# Supplementary Note: Substitutions in a Minibinder Against a Cro/Cl Family Transcriptional Regulator

The target was a Cro/Cl family transcriptional regulator from *Apilactobacillus*. Its chosen site posed a mixed chemical problem: lysines and arginines crowded around a few acidic residues, with exposed tyrosines and a polar loop between them. A binder had to answer positive charge without bringing its own charges into conflict, and also cover aromatic surface. The structures and the direction of every binding change were computed, and none was confirmed by measurement.

Target sequence: MKSISDNKLRISLKAARVNANMTQSEAAKKLTDITEVYITKDRIRYFEKSPQNVPDVFGKELAKMYKIPRDCIFFGTLSTKSCHRFRKRD

Starting minibinder: NPPTEGLSPAEFARRQRITREAVEAADREVGAADDDESEPERIAKLMAAIRYVARRGEDLRLSLYFLQVQFGFPPDVFEAIVRRALASAQ

Predicted structure:
């Protein structure tokens, strides 16, 4: 059993969106409305595939939109190397 | 973010409208699935959007930057897609 805060399981950005019952189009529209920057569903998909490239401002707003603490969402580089917990999201 | 440096708010908003028009036109031409869009479909959509902005005769470099931000392909892949789309526009 592992119990360390730095290794706390985080969910993927896609899982956060799906748990919030939002499609990529709905998330894009809402993020566009909040930030006044045009965001397409293609950009949402890109963020989900490459969460390390999500600008901090958008990551903060996405966490608020999905009603989950930001530190519960994984925004790091995806790796296929070792951890089942960071499943590749391609 | 050199391509966007120095844009007035009005110019930035105008560029966002052009990008929206291009992506919407591409969606109509190619069709769009929300969560199940394949990479060939994404590339076809991007190529259609590139052709749209090329036809407008505007600052193509800036328009391409706004599209790249939406699709997030690596720079070398994006450049290859641009070259392919522009060659087929003839």
């Amino acid at each position: 059993m592992k119990s360390i805060s730095d290794n706390k399981l985080r969910i993927s950005l896609k899982a956060a969106r799906v748990n919030a019952n939002m499609t990529q189009s709905e998330a894009a529209k809402k993020l566009t409305d909040i930030t006044e920057v045009y965001i397409t569903k293609d950009r949402i998909r890109y963020f989900e595939k490459s969460p390390q490239n999500v600008p901090d401002v958008f990551g903060k707003e996405l966490a608020k939109m999905y009603k989950i603490p930001r530190d519960c969402i994984f925004f790091g580089t995806l790796s296929t190397k070792s951890c089942h917990r960071f499943r590749k999201r391609d | 973010n050199p391509p966007t440096e120095g844009l007035s708010p009005a110019e930035f908003a105008r560029r966002q409208r052009i990008t929206r028009e291009a992506v919407e036109a591409a969606d109509r031409e190619v069709g769009a699935a929300d969560d199940d869009e394949s990479e060939p479909e994404r590339i076809a959509k991007l190529m259609a959007a590139i052709r749209y902005v090329a036809r407008r005769g505007e600052d193509l470099r800036l328009s391409l930057y706004f599209l790249q931000v939406q699709f997030g392909f690596p720079p070398d892949v994006f450049e290859a897609i641009v070259r392919r789309a522009l060659a087929s526009a003839q």

On the target, Lys14, Arg17, Lys41, Arg43 and Arg45 supplied the positive charge, Glu36 and Asp42 the negative, and Tyr38 and Tyr46 the aromatic surface. The starting binder met them with helices 1, 2 and 3 and an acidic loop. Each mutant below was compared with the incumbent, the best design up to that point.

## Arg20 to Ala, Asp34 to Asn, Glu39 to Leu, Val69 to Ile

The way I see it, this quadruple mutant is a predicted loss for binding, and the starting design remained the incumbent. Arg20 in helix 1 had packed against the target's Tyr38, while Asp34 in the loop hydrogen-bonded to Thr23 and Ser25. Val69 in helix 3 packed on Arg43 and Glu39 only grazed Arg45 and Lys49. The mutant gave no reliable modelled placement, so its new contacts are unknown. Alanine's small side chain may have left Tyr38 less covered, but the four substitutions were not separated.

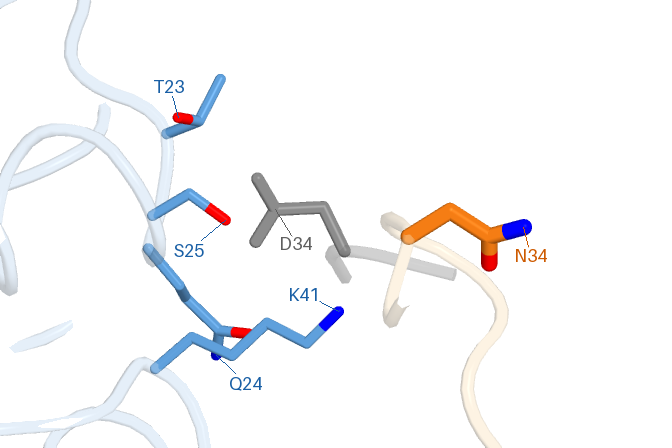
Asp34 to Asn laid onto the earlier design's pose, near target residues Thr23, Gln24, Ser25 and Lys41, with the old side chain gray, the new one orange and the target's residues blue. These views use one predicted model apiece and draw its polar contacts as dashes; the text counts only contacts that most of the models share.

## Thr19 to Trp

Here Thr19 to Trp raises predicted binding by a large margin, and the mutant became the incumbent. Thr19 in helix 1 had packed on the target's Tyr38. Trp19 made only slight contact with that tyrosine, but the binder's Phe66 now packed there and Gln70 packed on Arg43, at the cost of Gln70's hydrogen bond to the backbone of Tyr38. A large aromatic side chain plausibly suits this aromatic patch, although its own modest contact does not fully explain the gain.

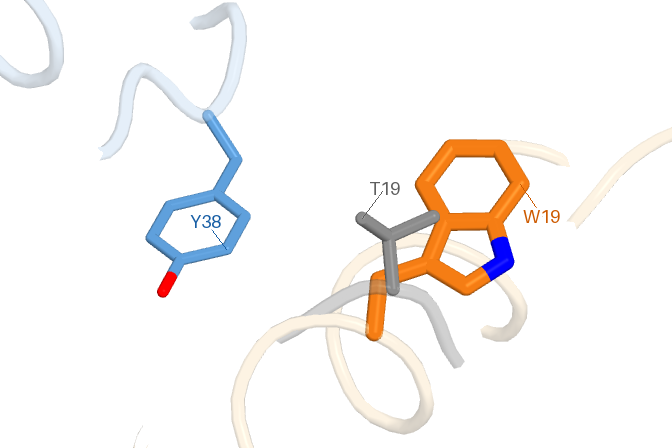
Thr19 to Trp beside the target's Tyr38.

## Glu37 to Asp, Gln70 to His

Note: this double mutant is expected to weaken the complex with the target severely, and it was set aside. Glu37 in the loop had formed a salt bridge with the target's Arg45, with Asp42 uncomfortably close. In helix 3, the Gln70 side chain hydrogen-bonded to Thr40, including its backbone, and packed on Thr40 and Arg43. No dependable pose emerged for the mutant. Histidine lacks glutamine's flexible amide, which may have mattered, but the pair leaves the blame undivided.

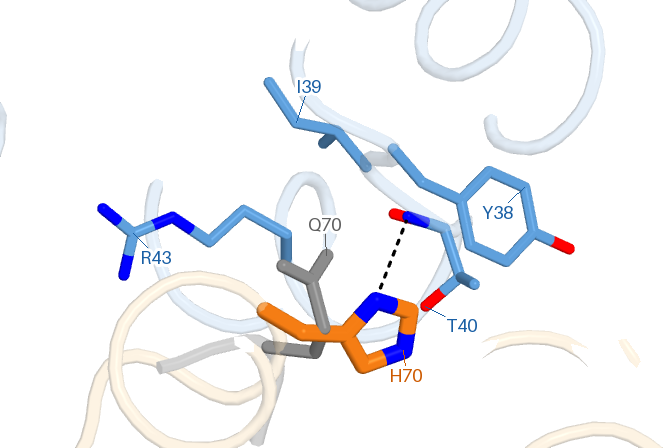
Gln70 to His near target residues Tyr38, Ile39, Thr40 and Arg43.

## Phe71 to Lys, Gly72 to Val

Upon these two substitutions, the complex with the target was predicted to form far less readily, and the incumbent stood. Phe71, in helix 3, had packed on the target's Asp42, and Gly72, just beyond the helix, lay at the edge of Tyr46. The mutant's placement was too uncertain to read. Lysine could in principle attract Asp42, so charge alone does not account for the result, and neither substitution can be singled out.

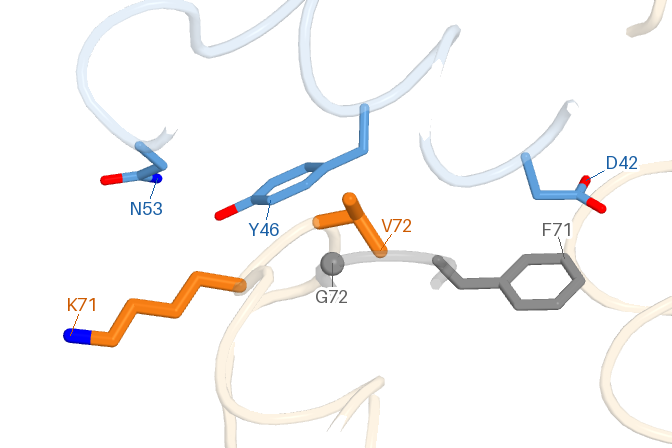
Phe71 to Lys and Gly72 to Val laid onto the earlier design's pose, near target residues Asp42, Tyr46 and Asn53.

## Ala33 to His, Lys45 to Arg

The way I see it, this double mutant is a predicted gain for binding, and both substitutions were carried forward. At loop position 33, alanine and histidine alike only brushed the target's Lys41. In helix 2, Arg45 kept the salt bridge that Lys45 had made with Asp42, and also its unfavorable closeness to Lys41. The one new contact was Trp19 packing more firmly on Tyr38. The contacts at the two changed positions do not explain the gain.

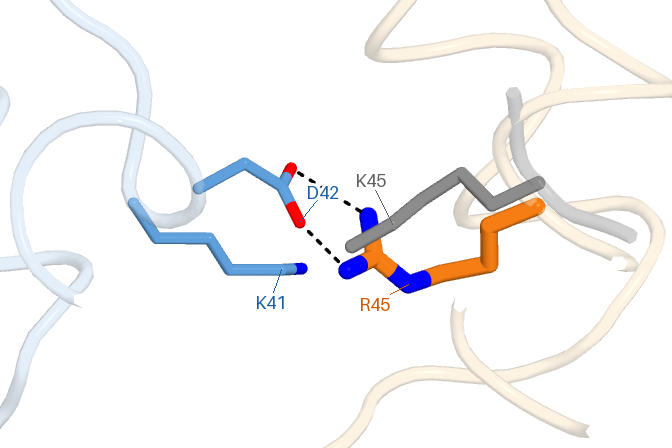
Lys45 to Arg near target residues Lys41 and Asp42.

## Arg15 to Gln, Glu37 to Asp, Val69 to Ile, Gly72 to Gln

Here the quadruple mutant raises predicted binding, and all four substitutions entered the incumbent. Arg15 and its replacement had no steady target contact. Asp37 exchanged Glu37's links to the target's Arg45 for a salt bridge with Lys41, and was no longer close to Asp42. Ile69 still packed on Arg43 but lost a backbone hydrogen bond to it, while Gln72 now packed on Tyr46. Elsewhere, Val23 reached Tyr38, the backbone of His33 bonded to Lys41, and Asp34 packed on Thr23, while Asp27 lost a salt bridge with Lys41. Easing the repulsion near Asp42 may have helped, but the contributions were not separated.

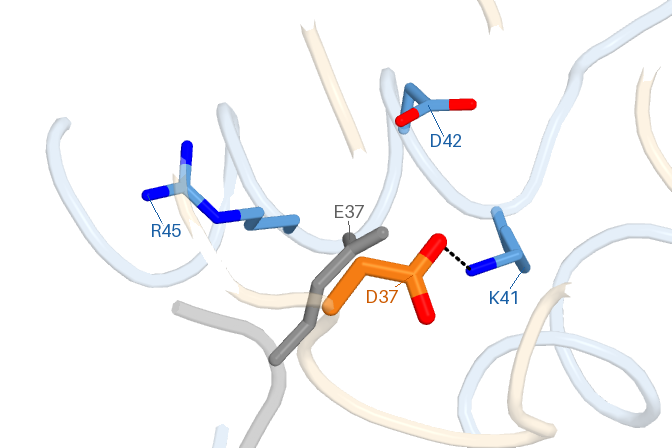
Glu37 to Asp near target residues Lys41, Asp42 and Arg45.

## Asp34 to Gly, Ala44 to Leu

Note: this double mutant is expected to weaken the complex with the target by a wide margin, and it was not kept. Loop residue Asp34 had packed on Thr23 and made backbone hydrogen bonds to Gln24 and Ser25. Ala44 in helix 2 had no steady target contact. The model could not place the mutant consistently. Glycine removes the acidic side chain, a possible cause, though Leu44 may also have contributed.

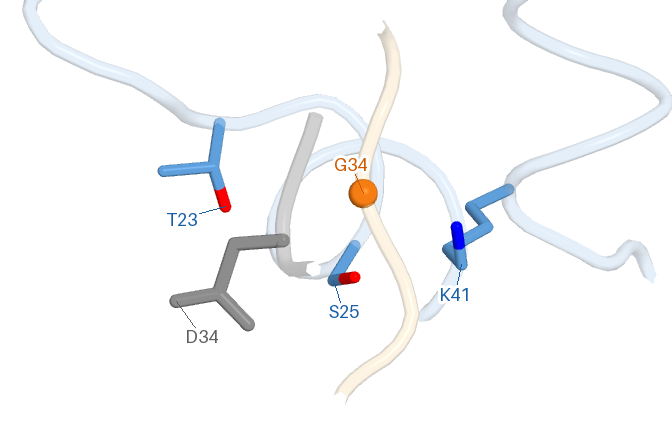
Asp34 to Gly laid onto the earlier design's pose, near target residues Thr23, Ser25 and Lys41.

## Phe71 to Gln

Upon Phe71 to Gln, the complex with the target was predicted to form far less readily, so phenylalanine was retained. This single substitution isolates the position: its only listed contact was packing on the target's Asp42, and no trustworthy pose replaced it. Glutamine gives up the aromatic, nonpolar surface, which probably matters here, though one such contact hardly explains so large a loss.

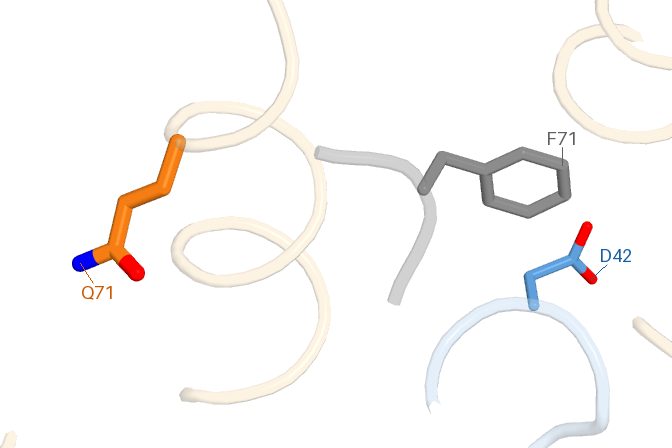
Phe71 to Gln laid onto the earlier design's pose, near the target's Asp42.

## Asp37 to Arg, Arg42 to Asn, Phe66 to Tyr, Gln70 to Ile

The way I see it, this quadruple mutant is a large predicted loss for binding, and the incumbent was unchanged. Asp37 had bridged to the target's Lys41, and Arg42 in helix 2 to Asp42. Phe66 packed on Tyr38, and Gln70 held Thr40 by hydrogen bonds. The mutant's contacts could not be resolved. Arginine at 37 would set positive charge against Lys41, a likely but unisolated contributor.

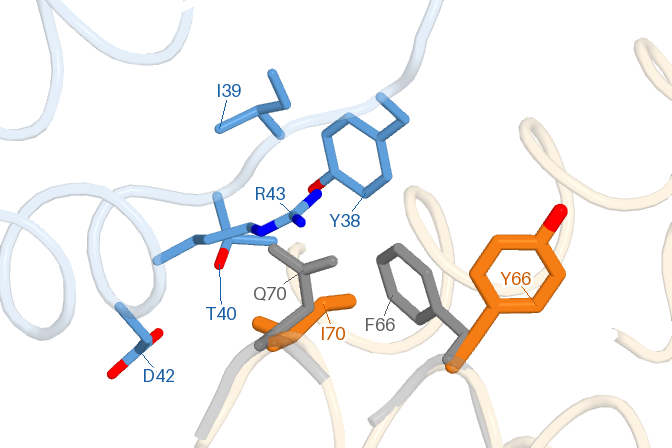
Gln70 to Ile and Phe66 to Tyr laid onto the earlier design's pose, near target residues Tyr38, Ile39, Thr40, Asp42 and Arg43.

## Gln70 to Glu

Here Gln70 to Glu lowers predicted binding sharply, and the glutamine stayed. Its side chain had hydrogen-bonded to Thr40, including the backbone, and packed on Thr40 and Arg43, while its backbone paired with that of Arg43. No secure placement was found for the mutant. Since this was the only substitution, the loss belongs to it: a charged carboxylate is probably a poor stand-in for the neutral amide, even with Arg43 nearby.

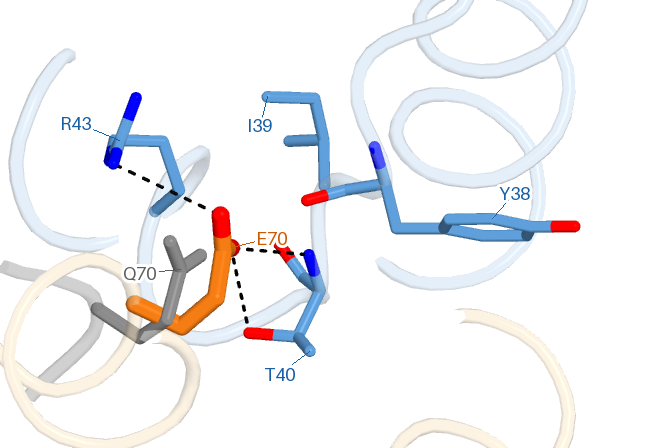
Gln70 to Glu near target residues Tyr38, Ile39, Thr40 and Arg43.

## Gln16 to Asp, Phe66 to Leu, Phe71 to Leu, Gln72 to Asn

Note: this quadruple mutant is expected to weaken the complex with the target greatly, and it was dropped. The side chain of Gln16 in helix 1 had hydrogen-bonded to the backbone of Glu36 and Tyr38. Phe66 covered Tyr38, Phe71 lay on Asp42 and Gln72 on Tyr46. The mutant had no reliable modelled interface. Aspartate would bring negative charge toward Glu36, one plausible cost among four untested separately.

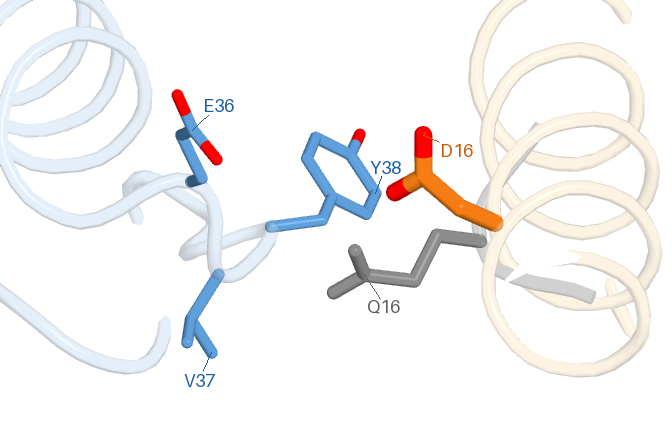
Gln16 to Asp laid onto the earlier design's pose, near target residues Glu36, Val37 and Tyr38.

## Phe66 to Tyr, Gln72 to Asn

Upon these two substitutions, the complex with the target was predicted to form much less readily, and neither was adopted. Tyr66 still packed on the target's Tyr38 and gained a hydrogen bond to its backbone, and Asn72 still packed on Tyr46. Trp19, however, no longer packed on Tyr38. That lost aromatic contact may be part of the cost, but the contacts do not explain its full size.

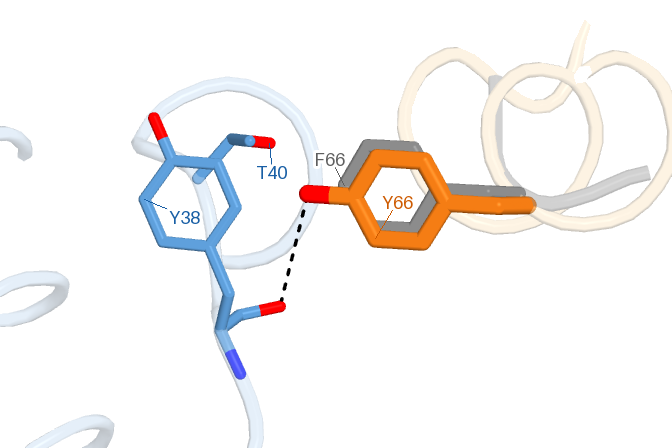
Phe66 to Tyr near target residues Tyr38 and Thr40.

## Val23 to Lys, Asp34 to Asn, Arg45 to Val, Phe71 to Lys

The way I see it, this quadruple mutant is a heavy predicted loss for binding, and the incumbent held. Val23 in helix 1 had packed on Tyr38 and Thr40, Asp34 had lined the Thr23 to Ser25 stretch, the binder's Arg45 had bridged to Asp42, and Phe71 had packed on that same aspartate. No consistent pose was available afterward. Valine at 45 cannot form a salt bridge, a probable cost, but the combination hides each share.

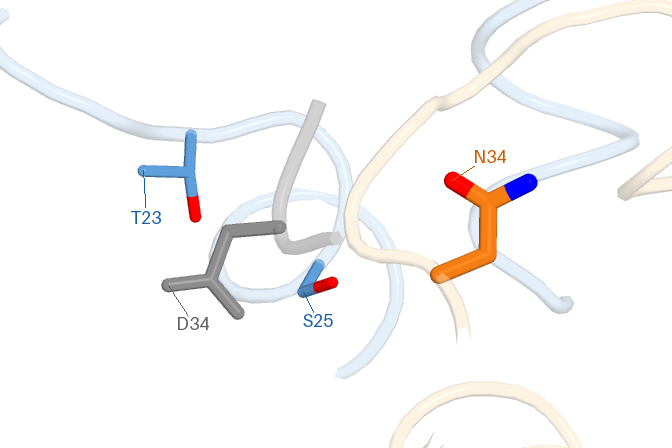
Asp34 to Asn laid onto the earlier design's pose, near target residues Thr23 and Ser25.

## Glu39 to Asp

Here Glu39 to Asp keeps predicted binding steady, and the incumbent was retained. Glu39 in helix 2 had only skimmed the target's Arg45, whereas Asp39 formed a salt bridge with it. The new attraction may have been offset by the cost of stripping water from both charges.

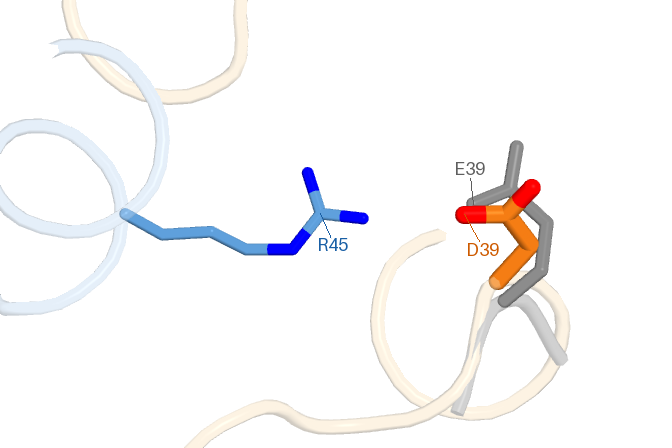
Glu39 to Asp near the target's Arg45.

## Phe71 to Tyr

Note: Phe71 to Tyr is expected to weaken the complex with the target, and it was rejected. Tyr71 kept the packing on Asp42 and added a hydrogen bond to it. Meanwhile, Asp34 lost its backbone hydrogen bonds to Ser25, and Asp35 its packing on Thr23. The added polarity apparently did not repay those losses, though how position 71 affected the loop is unclear.

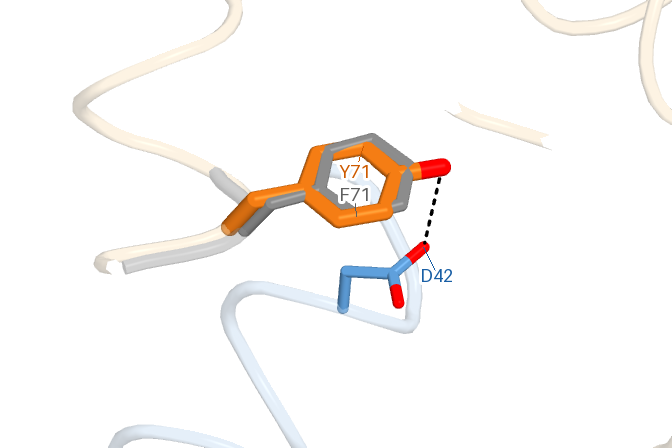
Phe71 to Tyr near the target's Asp42.

## Arg20 to His, Asp36 to Glu, Asp37 to Ser, Phe66 to Asn

Upon these four substitutions, the complex with the target was predicted to form far less readily, and the incumbent persisted. Arg20 and Phe66 had both packed on Tyr38. Asp36 had bridged to Lys14 and hydrogen-bonded to Gln24, while Asp37 had bridged to Lys41. The mutant's interface could not be modelled with confidence. Serine removes the charge that faced Lys41, a likely but unseparated part of the loss.

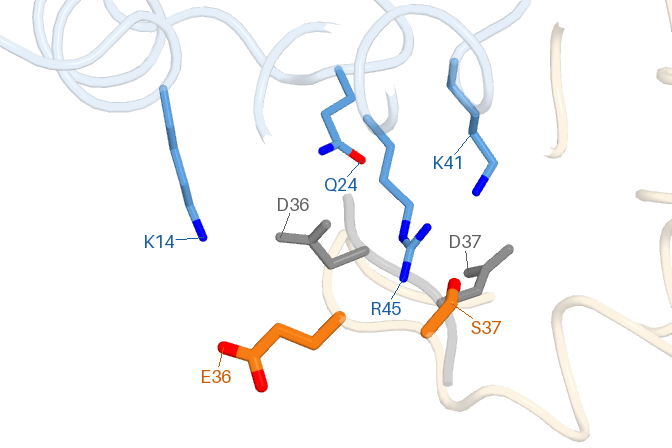
Asp36 to Glu and Asp37 to Ser laid onto the earlier design's pose, near target residues Lys14, Gln24, Lys41 and Arg45.

## Arg45 to Glu, Gln70 to Asn

The way I see it, this double mutant is a severe predicted loss for binding, and it was discarded. The binder's Arg45 had bridged to the target's Asp42, and Gln70 had held Thr40 and packed on Arg43. No firm pose was recovered. Glutamate would face Asp42 with like charge, while asparagine keeps the amide on a shorter side chain. Either could have hurt.

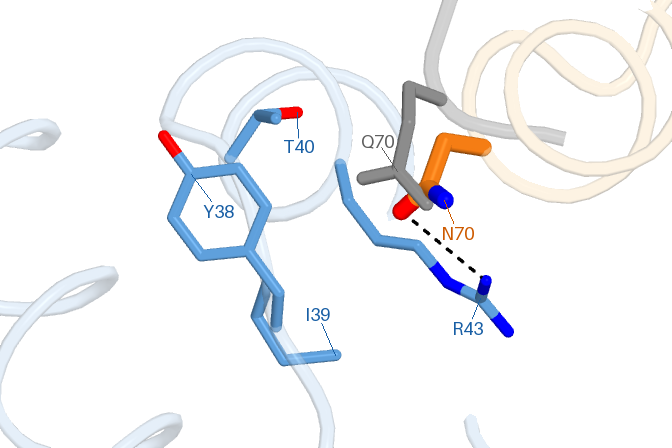
Gln70 to Asn near target residues Tyr38, Ile39, Thr40 and Arg43.

## Asp37 to Glu, Gln72 to Val

Here the double mutant lowers predicted binding, and the incumbent was kept. Glu37 preserved the salt bridge with Lys41 but came close to the like-charged Asp42, and Val72 still packed on Tyr46. Asp34 exchanged backbone hydrogen bonds to Ser25 for side-chain bonds to Thr23 and Ser25, and Asp35 lost its packing on Thr23. Renewed repulsion at Asp42 may have contributed, but Val72 cannot be excluded.

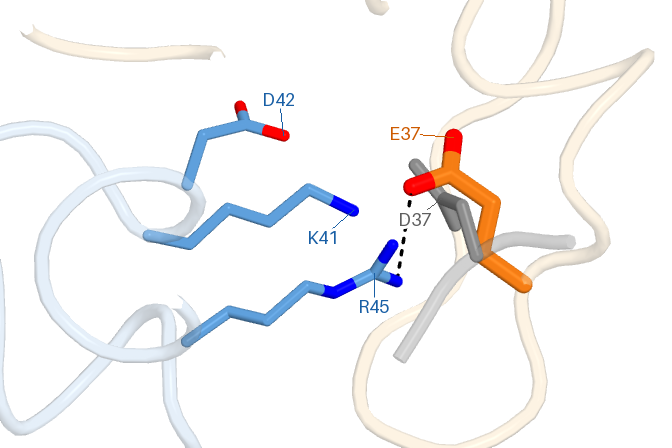
Asp37 to Glu near target residues Lys41, Asp42 and Arg45.

## Val77 to Glu

Note: Val77 to Glu is expected to leave the complex with the target unchanged, and the incumbent was not replaced. Neither side chain, in helix 4, had a steady target contact, which fits the neutral result.

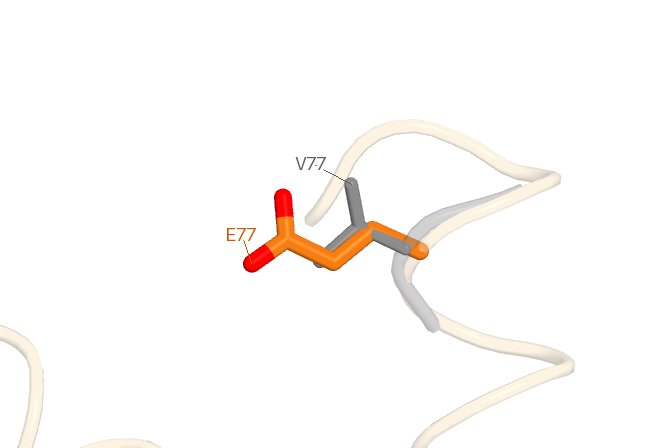
Val77 to Glu, with no target residue close enough to be drawn.

## The best design

The best design overall was the incumbent set by the mutant joining Gln15, Asp37, Ile69 and Gln72 to the earlier Trp19, His33 and Arg45. It was predicted to bind far better than the starting design.

Final minibinder: NPPTEGLSPAEFARQQRIWREAVEAADREVGAHDDDDSEPERIARLMAAIRYVARRGEDLRLSLYFLQIQFQFPPDVFEAIVRRALASAQ

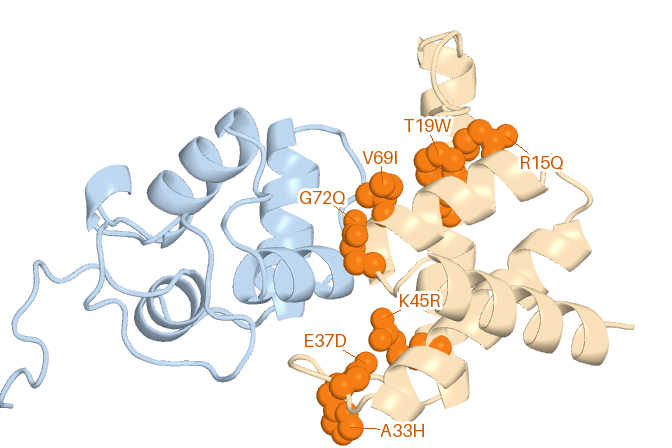
The whole final complex, with the target pale blue, the binder pale orange and the side chains that differ from the start shown as orange spheres.

## What this target wants from a binder

The predictions favor an aromatic and nonpolar cluster around the target's Tyr38. Trp19 has the clearest support, having been tested alone. Phe66, Val23 and Arg20 also pack there, but their replacements failed only in combinations.

Position 70 favors glutamine, which engages Thr40 and Arg43. Glutamate failed alone, and histidine, isoleucine and asparagine failed in company. Position 71 favors phenylalanine against Asp42: glutamine and tyrosine each lost alone, so added polarity is best avoided there, even when it brings a hydrogen bond.

The acidic loop, Asp34 to Asp37, suits the target's Lys14, Arg17 and Lys41 and the polar Thr23 to Ser25 stretch. Aspartate at 37 appeared in both a losing and a winning combination, so its support is tentative, while arginine, serine and a return to glutamate all accompanied losses. In helix 2, positive side chains at 42 and 45 can pair with Asp42, and neutral or acidic replacements appeared only in losing sets. Gln72 accompanied a gain by Tyr46, though its own share is unknown.

What to avoid, on these predictions, is positive charge facing Lys41, negative charge crowding Glu36 or Asp42, and the assumption that any new polar contact will pay. Asp39 gained a salt bridge without a predicted benefit, and position 77, away from the interface, offered little leverage.